# A nanobody against a VOC family protein

The target is a VOC family protein from Euryarchaeota: MSAIVHFEIFCEQEERASKFYAELFGWKIERIPGTKYWNINTQEGAAGGLTHRFNPIQKIINYFGVPSVSKACSRVEELGGRVLVPRMAVAGAGYYALCKDSEGNIFGLWEEDPEAWHQALL

The starting nanobody, numbered sequentially along its chain: QVQLQESGGGLVQAGGSLRLSCAASRSDLDIVVRNWYRQPPGMQRELVATIFINGDTYYADSVKGRFTISRDRARNTVYLQMNSLKPEDTGVYYCNADTGWALGGEGKSYWGQGTQVTVSS

A model of the two together, with the target as the first chain:
């Protein structure tokens, strides 16, 4: 069963966007010290992140949990989508990929794996 | 550490063409997105084109059909072919490489020094 397990909000001004969502939804939004990434705690659903938009195609990206990012990426291609960023490790947490669906929307895939480590791309 | 070196800028008449090159100093397998940006005189830097590691591309509306981003993986180089140039294409062109749109802010972004493109009417 695949569900949204993470989301990312890209913004022009992190403090402004943080205030907007904190006031609108009551989210706890805290910057990770030493970085330009803010954690979003929604309390009842998927946790999220907030960070600066460097590319205009970075809007809001939903990440869907899957048992295997590799297998899901193959399936995305079979279904008329595209794998834009292949399987990447987040050390100690899991793997992700970024894809484009048949409609041109960008979404992410996420595989939990506490043993994940960085692996060179092809 | 990735260092990016642009080349190919210059003065060209409207309607002309230029090809920009961006060589990366290393074969860094963590780079997942290569971009070209430009900064027109008196304006903010804006995205021109993107190439993902899978080869898919994205173009700003103002350059679609005129500009083509491509890459030579063996030379660790990305190109921007600019055709049908207009005076509004004038600006400093920067190449950029991202190591990822990483969850938790782990991605890094690398920038070149820029190359001037001037399109005369």
């Amino acid at each position: 069963m695949s569900a949204i397990v993470h989301f990312e909000i890209f913004c022009e001004q992190e403090e402004r966007a943080s205030k907007f969502y904190a006031e609108l939804f009551g989210w706890k939004i805290e910057r990770i010290p030493g970085t330009k990434y803010w954690n979003i705690n929604t309390q009842e659903g998927a946790a999220g992140g907030l960070t600066h938009r460097f590319n205009p195609i970075q809007k809001i990206i939903n990440y869907f949990g899957v048992p295997s990012v590799s297998k899901a990426c193959s399936r995305v291609e079979e279904l008329g989508g595209r794998v834009l960023v292949p399987r990447m490790a987040v050390a100690g947490a899991g793997y992700y990929a970024l894809c484009k669906d048949s409609e041109g929307n960008i979404f992410g895939l996420w595989e939990e794996d506490p043993e994940a480590w960085h692996q060179a791309l092809l | 550490q990735v260092q990016l070196q642009e080349s190919g800028g210059g003065l060209v008449q409207a309607g002309g063409s230029l090809r920009l090159s961006c060589a990366a100093s290393r074969s860094d397998l963590d780079i997942v997105v290569r971009n070209w940006y430009r900064q027109p005189p008196g304006m903010q830097r804006e995205l021109v084109a993107t190439i993902f590691i899978n080869g898919d591309t994205y173009y700003a509306d103002s350059v679609k059909g005129r500009f083509t981003i491509s890459r030579d993986r063996a030379r660790n180089t990305v190109y921007l072919q600019m055709n049908s140039l207009k005076p509004e294409d004038t600006g400093v062109y920067y190449c950029n490489a991202d190591t990822g749109w990483a969850l938790g802010g782990e991605g890094k972004s690398y920038w070149g020094q820029g190359t001037q493109v001037t399109v005369s009417s």

All structures and outcomes here are computed predictions, untested by experiment.

## CDR3 and its partner loops

Does arginine in place of the binder's Ala102 make binding less effective? No, it is predicted to be about equally effective. In CDR3, alanine only grazes target Glu8, Tyr37 and Tyr96, and arginine likewise just brushes Glu8 and Tyr96. The backbone of binder Gly104 gains a hydrogen bond to Glu8, but the starting design remains the baseline.

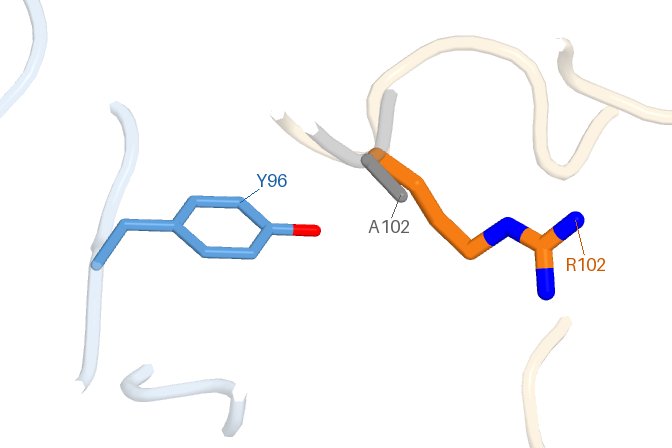
Arginine (new, orange) replaces Ala102 (old, gray) near target Tyr96 (blue). Here and below, any dashes link polar atoms that lie close in one sampled model; the text goes by what most predictions agree on, which may be fewer bonds.

Will tyrosine in place of Leu29, serine in place of Thr50 and aspartate in place of Gly100 let the binder engage more strongly? No, far less strongly in the prediction, which finds no reliable pose. Leu29 and Gly100 have little or no target contact, while Thr50 in CDR2 hydrogen-bonds to target Asn55. Disturbing that bond may matter, but the changes cannot be separated.

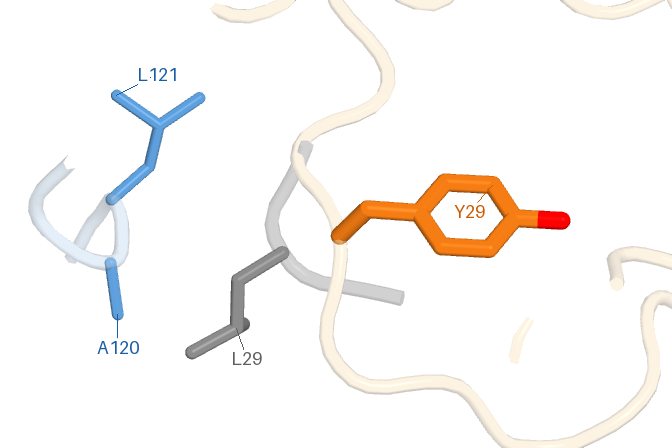
Tyrosine replaces Leu29, overlaid on the earlier pose near target Ala120 and Leu121.

Which way does predicted affinity move with proline in place of Gly100 and serine in place of Gly104? Steeply downward, with no trustworthy pose. These glycines touch the target only lightly, so their value may lie in the backbone shapes they allow CDR3.

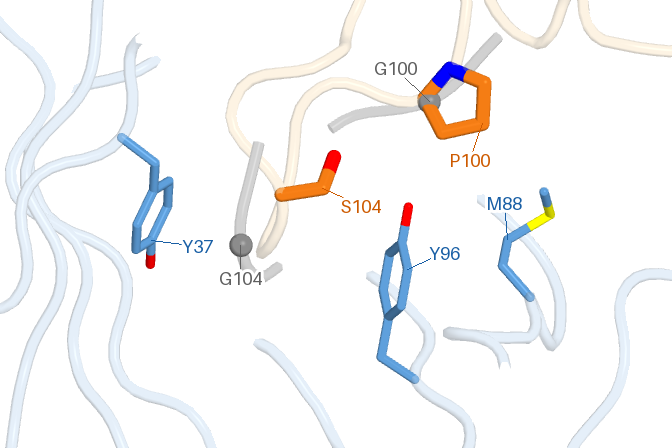
Proline replaces Gly100 and serine replaces Gly104, near target Tyr37, Met88 and Tyr96.

## CDR1 and CDR2

With methionine in place of Val32, is binding tightened or loosened? Loosened, by the look of the prediction. Valine in CDR1 rests against target Val85 and Met88, whereas methionine finds no steady contact, and binder Trp101 loses target Ile61. CDR3 gains backbone hydrogen bonds to target Tyr96 and Glu8, apparently too little compensation. A compact, branched side chain may fit better here.

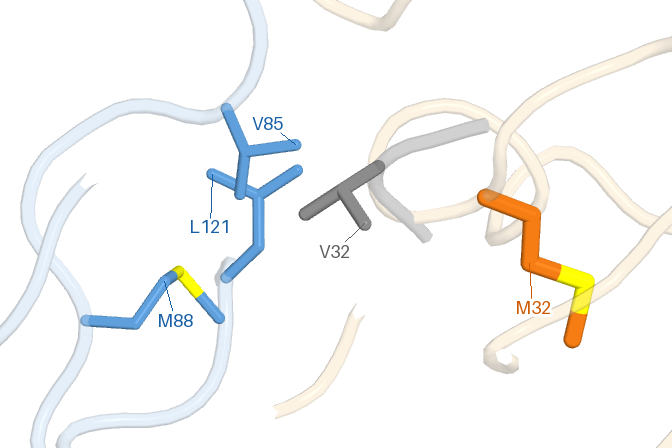
Methionine replaces Val32 near target Val85, Met88 and Leu121.

Would a variant with leucine in place of Ile31 and aspartate in place of Phe52 be preferred? No, the baseline is predicted to bind far better, and the variant cannot be placed confidently. Ile31 has no steady contact, but Phe52 lies against target Ile57 and Leu84. A charge on that hydrophobic patch is the likelier culprit.

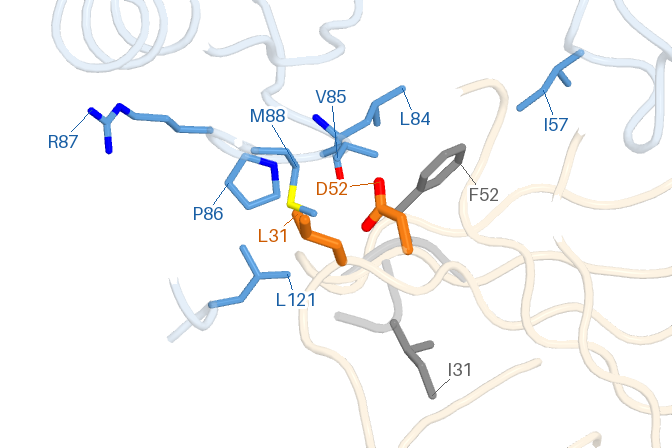
Leucine replaces Ile31 and aspartate replaces Phe52, overlaid on the earlier pose near target Ile57, Leu84 and Pro86.

Do alanine in place of Asp30 and isoleucine in place of Tyr58 make binding less effective? Yes, far less, the model predicts, offering no dependable pose. Asp30 only skims target Met88, while Tyr58 covers target Ile57. Losing that aromatic cover could contribute, though neither change is tried alone.

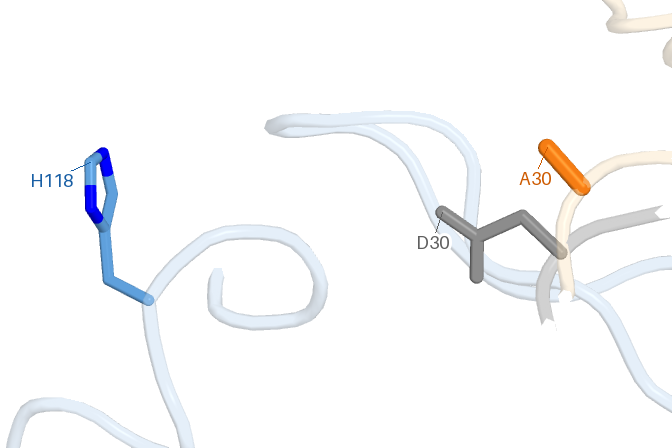
Alanine replaces Asp30 near target His118.

## CDR3 on the target's strands

Will tyrosine in place of Leu103 and arginine in place of Ser109 let the binder engage more strongly? Yes, more strongly in the prediction, and this variant becomes the baseline. Leucine sits against target His6, Glu8, Tyr63 and Trp110; tyrosine gives up Glu8 but adds Val90 and Tyr96, plausibly suiting this aromatic surface. Arg109 reaches target Phe54, where serine had no steady partner, and binder Gly104 gains a backbone hydrogen bond to Glu8. Either change could be responsible.

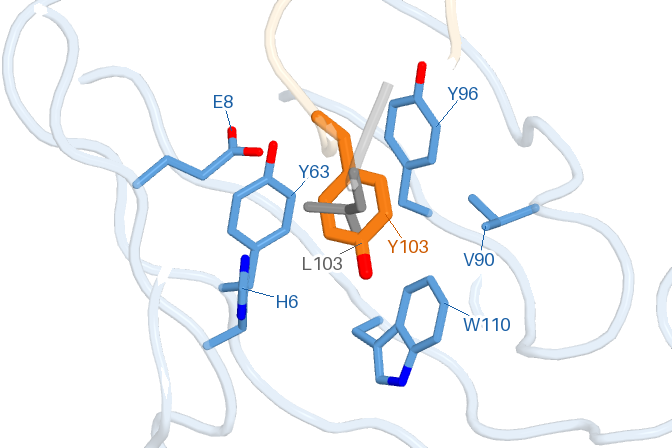
Tyrosine replaces Leu103 among target His6, Glu8, Tyr63, Val90, Tyr96 and Trp110.

Which way does predicted affinity move with glycine in place of Val32, proline in place of Ala102 and serine in place of Arg109? Sharply downward. Glycine abandons target Val85 and Met88, proline remains as peripheral as alanine, and serine still touches target Phe54. Binder Asp30 loses a hydrogen bond to target His118, while binder Ile53 and Glu106 gain contacts. As with methionine, losing valine's packing is one plausible cause.

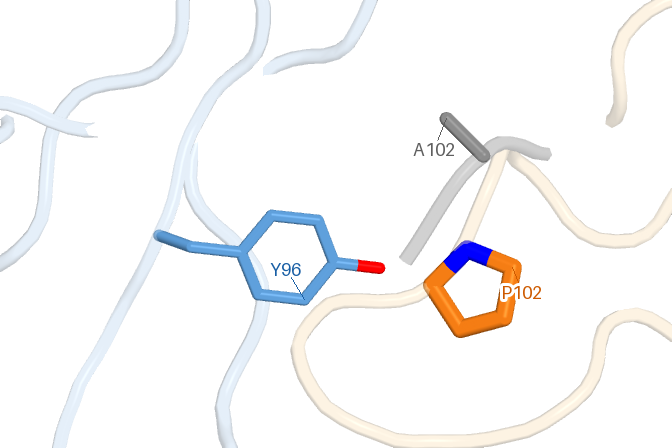
Proline replaces Ala102 near target Tyr96, with the old binder overlaid on the new pose.

With arginine in place of Gly104, is binding tightened or loosened? Greatly loosened, the prediction suggests. Glycine's backbone hydrogen bond to target Glu8 disappears, and arginine merely brushes target His6 and Tyr37. In this version of the loop, the long side chain seems to cost a bond without finding a place to settle.

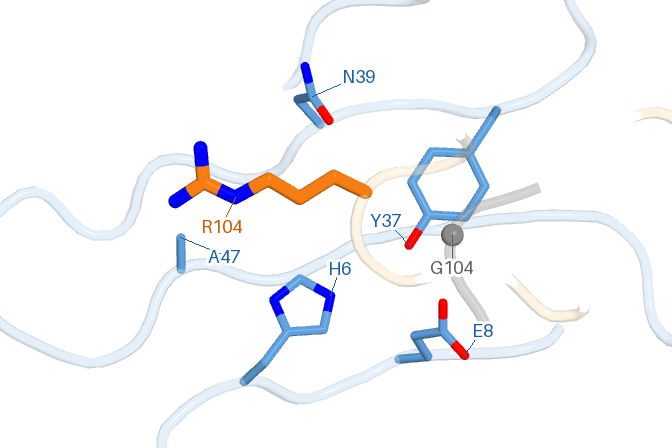
Arginine replaces Gly104 near target His6, Glu8, Tyr37 and Asn39.

## CDR2 and the loops on either side

Would a variant with glutamate in place of Thr50 and leucine in place of Ile53 be preferred? No, the baseline is predicted to bind much better, and no credible pose emerges. Thr50 bonds to target Asn55 and Ile53 leans on target Pro86. Leucine is the milder swap, so suspicion falls on the longer, charged glutamate.

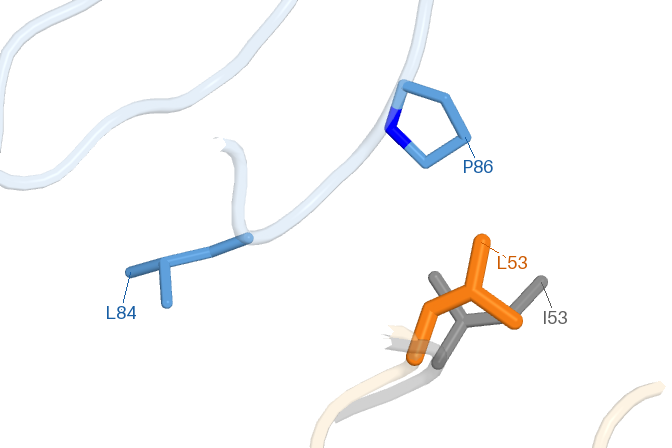
Leucine replaces Ile53, overlaid on the earlier pose near target Leu84 and Pro86.

Do isoleucine in place of Phe52 and threonine in place of Asp56 make binding less effective? Yes, the model predicts a large loss and leaves the pose uncertain. The ring that covers target Ile57 and Leu84 is gone, as is the charge that forms salt bridges with target Arg82 and Lys100. Either loss might be enough.

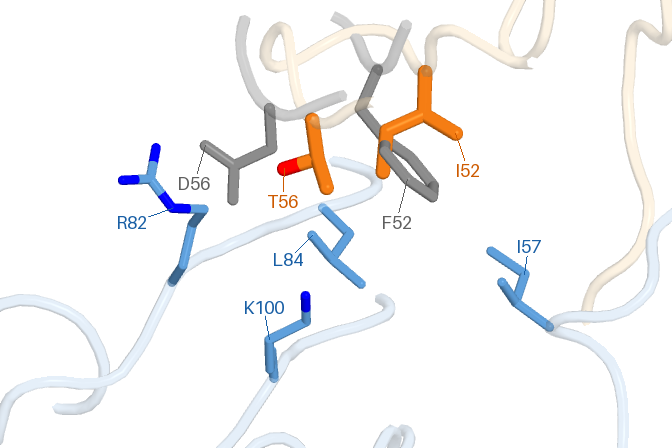
Isoleucine replaces Phe52 and threonine replaces Asp56, near target Ile57, Arg82, Leu84 and Lys100.

Will proline in place of Ala102, on its own, let the binder engage more strongly? No, less strongly, as modelled. Alanine grazes target Glu8, whereas proline presses against target Phe10, so the contacts do not explain the decline. Proline's rigidity may suit this version of CDR3 poorly.

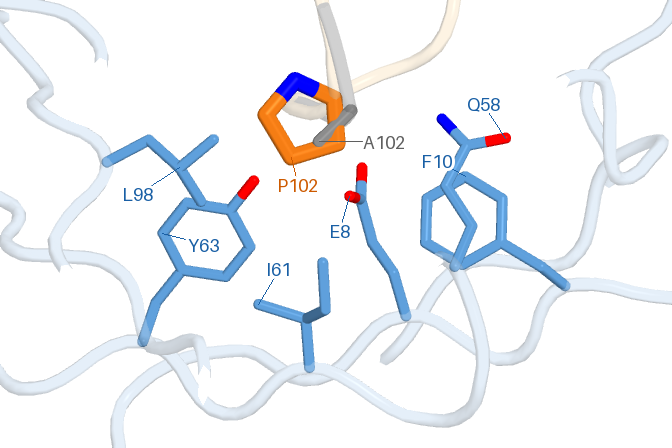
Proline replaces Ala102 near target Glu8, Phe10 and Tyr63.

Which way does predicted affinity move with arginine in place of both Ile31 and Glu106? Upward, and both join the baseline. Arg31 brushes target Pro86, Arg87 and Met88, where isoleucine had no steady contact, and Arg106 settles against target Val90, which glutamate only grazed. Binder Ile53 gains packing on target Val85 and a backbone-to-backbone hydrogen bond with target Leu84. These gains seem to outweigh binder Asp30 losing target His118 and binder Val32 losing Val85, though neither arginine can be credited alone.

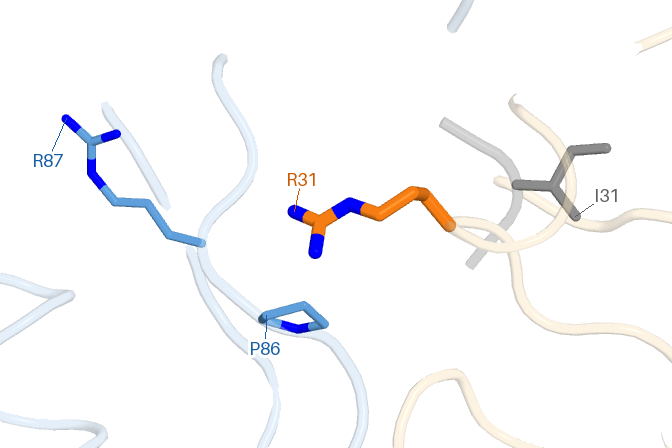
Arginine replaces Ile31 near target Pro86 and Arg87, with the old binder overlaid on the new pose.

With tyrosine in place of Ile53, is binding tightened or loosened? Tightened, by the look of the prediction, so tyrosine is kept. It retains the backbone bond to target Leu84 and the packing on Pro86, but drops Val85. Binder Asn54 loses its hydrogen bond to target Val83 and its contact with Leu84. The benefit may be indirect: binder Arg31 now lies against target Pro86 and Met88 and hydrogen-bonds to the backbone of Arg87.

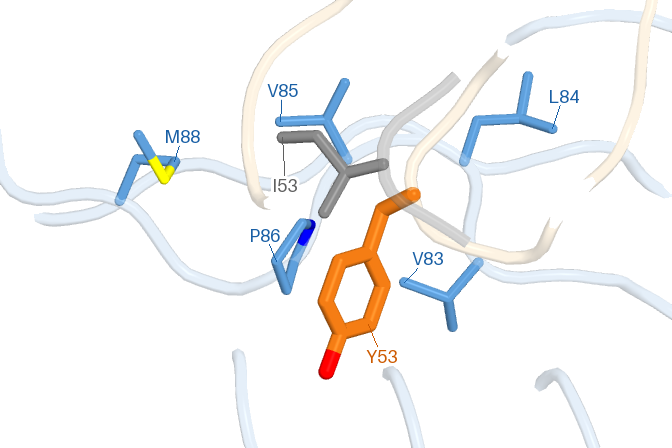
Tyrosine replaces Ile53 beside target Leu84, Val85, Pro86 and Met88.

Would a variant with lysine in place of Thr50 and glycine in place of Asn54 be preferred? No, the baseline is predicted to bind far better, and the variant has no convincing pose. Thr50 bonds to target Asn55, and Asn54 rests on target Val83. Serine, glutamate and lysine at position 50 all accompany large losses, which suggests a close fit for threonine, although each comes with other changes.

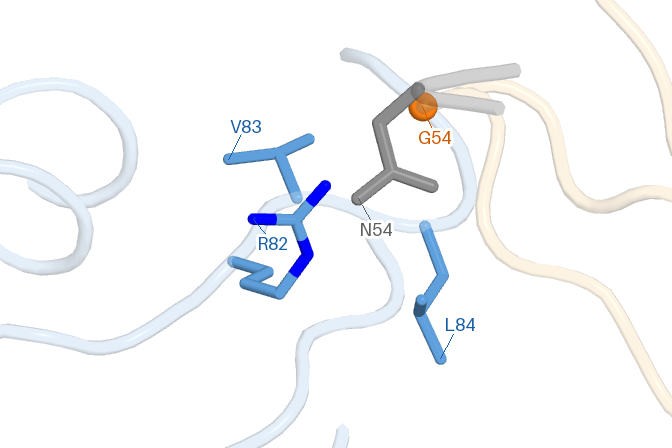
Glycine replaces Asn54, overlaid on the earlier pose near target Arg82, Val83 and Leu84.

## The middle of CDR3

Do phenylalanine in place of Trp101, proline in place of Ala102 and arginine in place of Gly104 make binding less effective? No, it is predicted to be more effective, and all three are kept. The loop rearranges. Tryptophan lay against target Asn55, Ile57, Gln58, Ile61, Leu98 and Ile106, with a backbone bond to Tyr63; phenylalanine instead sits among target Tyr63, Val90, Tyr96 and Trp110. Position 102 moves from Tyr96 to target Glu8, Phe10, Tyr37 and Thr51. Arg104 lies along target Ile32 and Tyr37, hydrogen-bonding to the latter through its backbone.

Binder Tyr103 leaves target Tyr63 and Tyr96 and takes over Gly104's backbone bond to Glu8. Binder Thr99 gains a backbone bond to Tyr96, while binder Asp56 loses its salt bridge to target Lys100. Proline and arginine each lowered predicted binding alone on an earlier baseline, so their value probably depends on the surrounding loop.

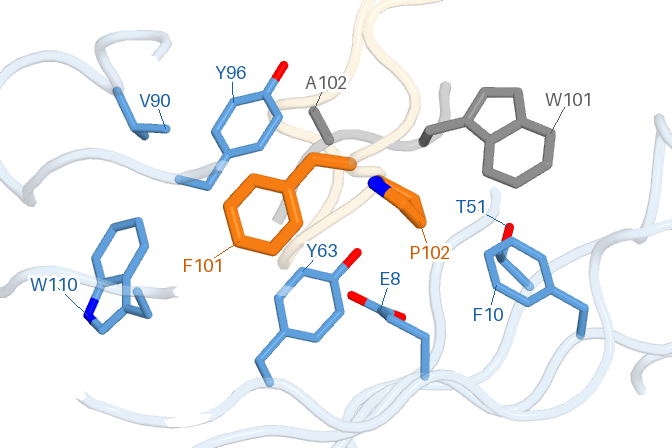
Phenylalanine replaces Trp101 and proline replaces Ala102, among target Glu8, Phe10, Thr51, Tyr63, Val90, Tyr96 and Trp110.

## What the target wants

This last variant is the best overall, predicted to bind far better than the start, with a confidently modelled interface: QVQLQESGGGLVQAGGSLRLSCAASRSDLDRVVRNWYRQPPGMQRELVATIFYNGDTYYADSVKGRFTISRDRARNTVYLQMNSLKPEDTGVYYCNADTGFPYRGRGKRYWGQGTQVTVSS

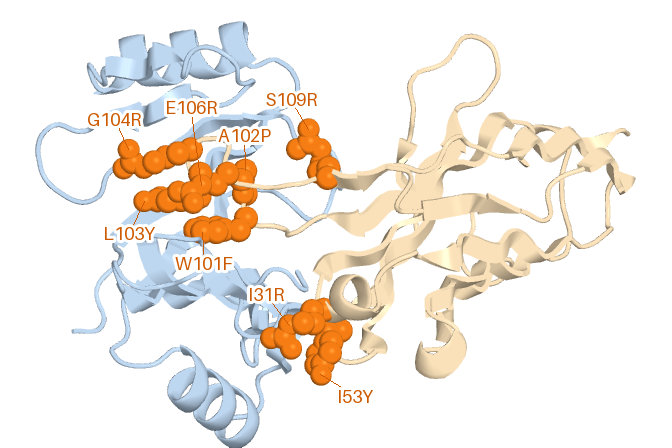
The final complex, with the target pale blue, the binder pale orange and side chains that differ from the start as orange spheres.

The predictions favor a conserved CDR2 face: binder Thr50, with Asn35, hydrogen-bonding to target Asn55; aromatic Phe52 and Tyr58 over target Ile57; and acidic Asp56 paired with target Arg82. Framework Tyr37 and Leu47 support it against target Phe54 to Pro56. They also favor aromatic Tyr53 and a long Arg31 around target Pro86.

In CDR3, they favor a ring in the hollow lined by target Tyr63, Val90, Tyr96 and Trp110, and a backbone hydrogen bond to target Glu8. Phe101, Pro102, Tyr103 and Arg104 supply these as a set, with Arg106 and Arg109 reaching target Ala91 and Phe54.

They argue against methionine at binder position 32 and against adding Pro102 or Arg104 singly. More tentatively, since those changes are never isolated, they discourage replacing Thr50 or Gly100, removing the rings at 52 and 58, or neutralizing Asp56.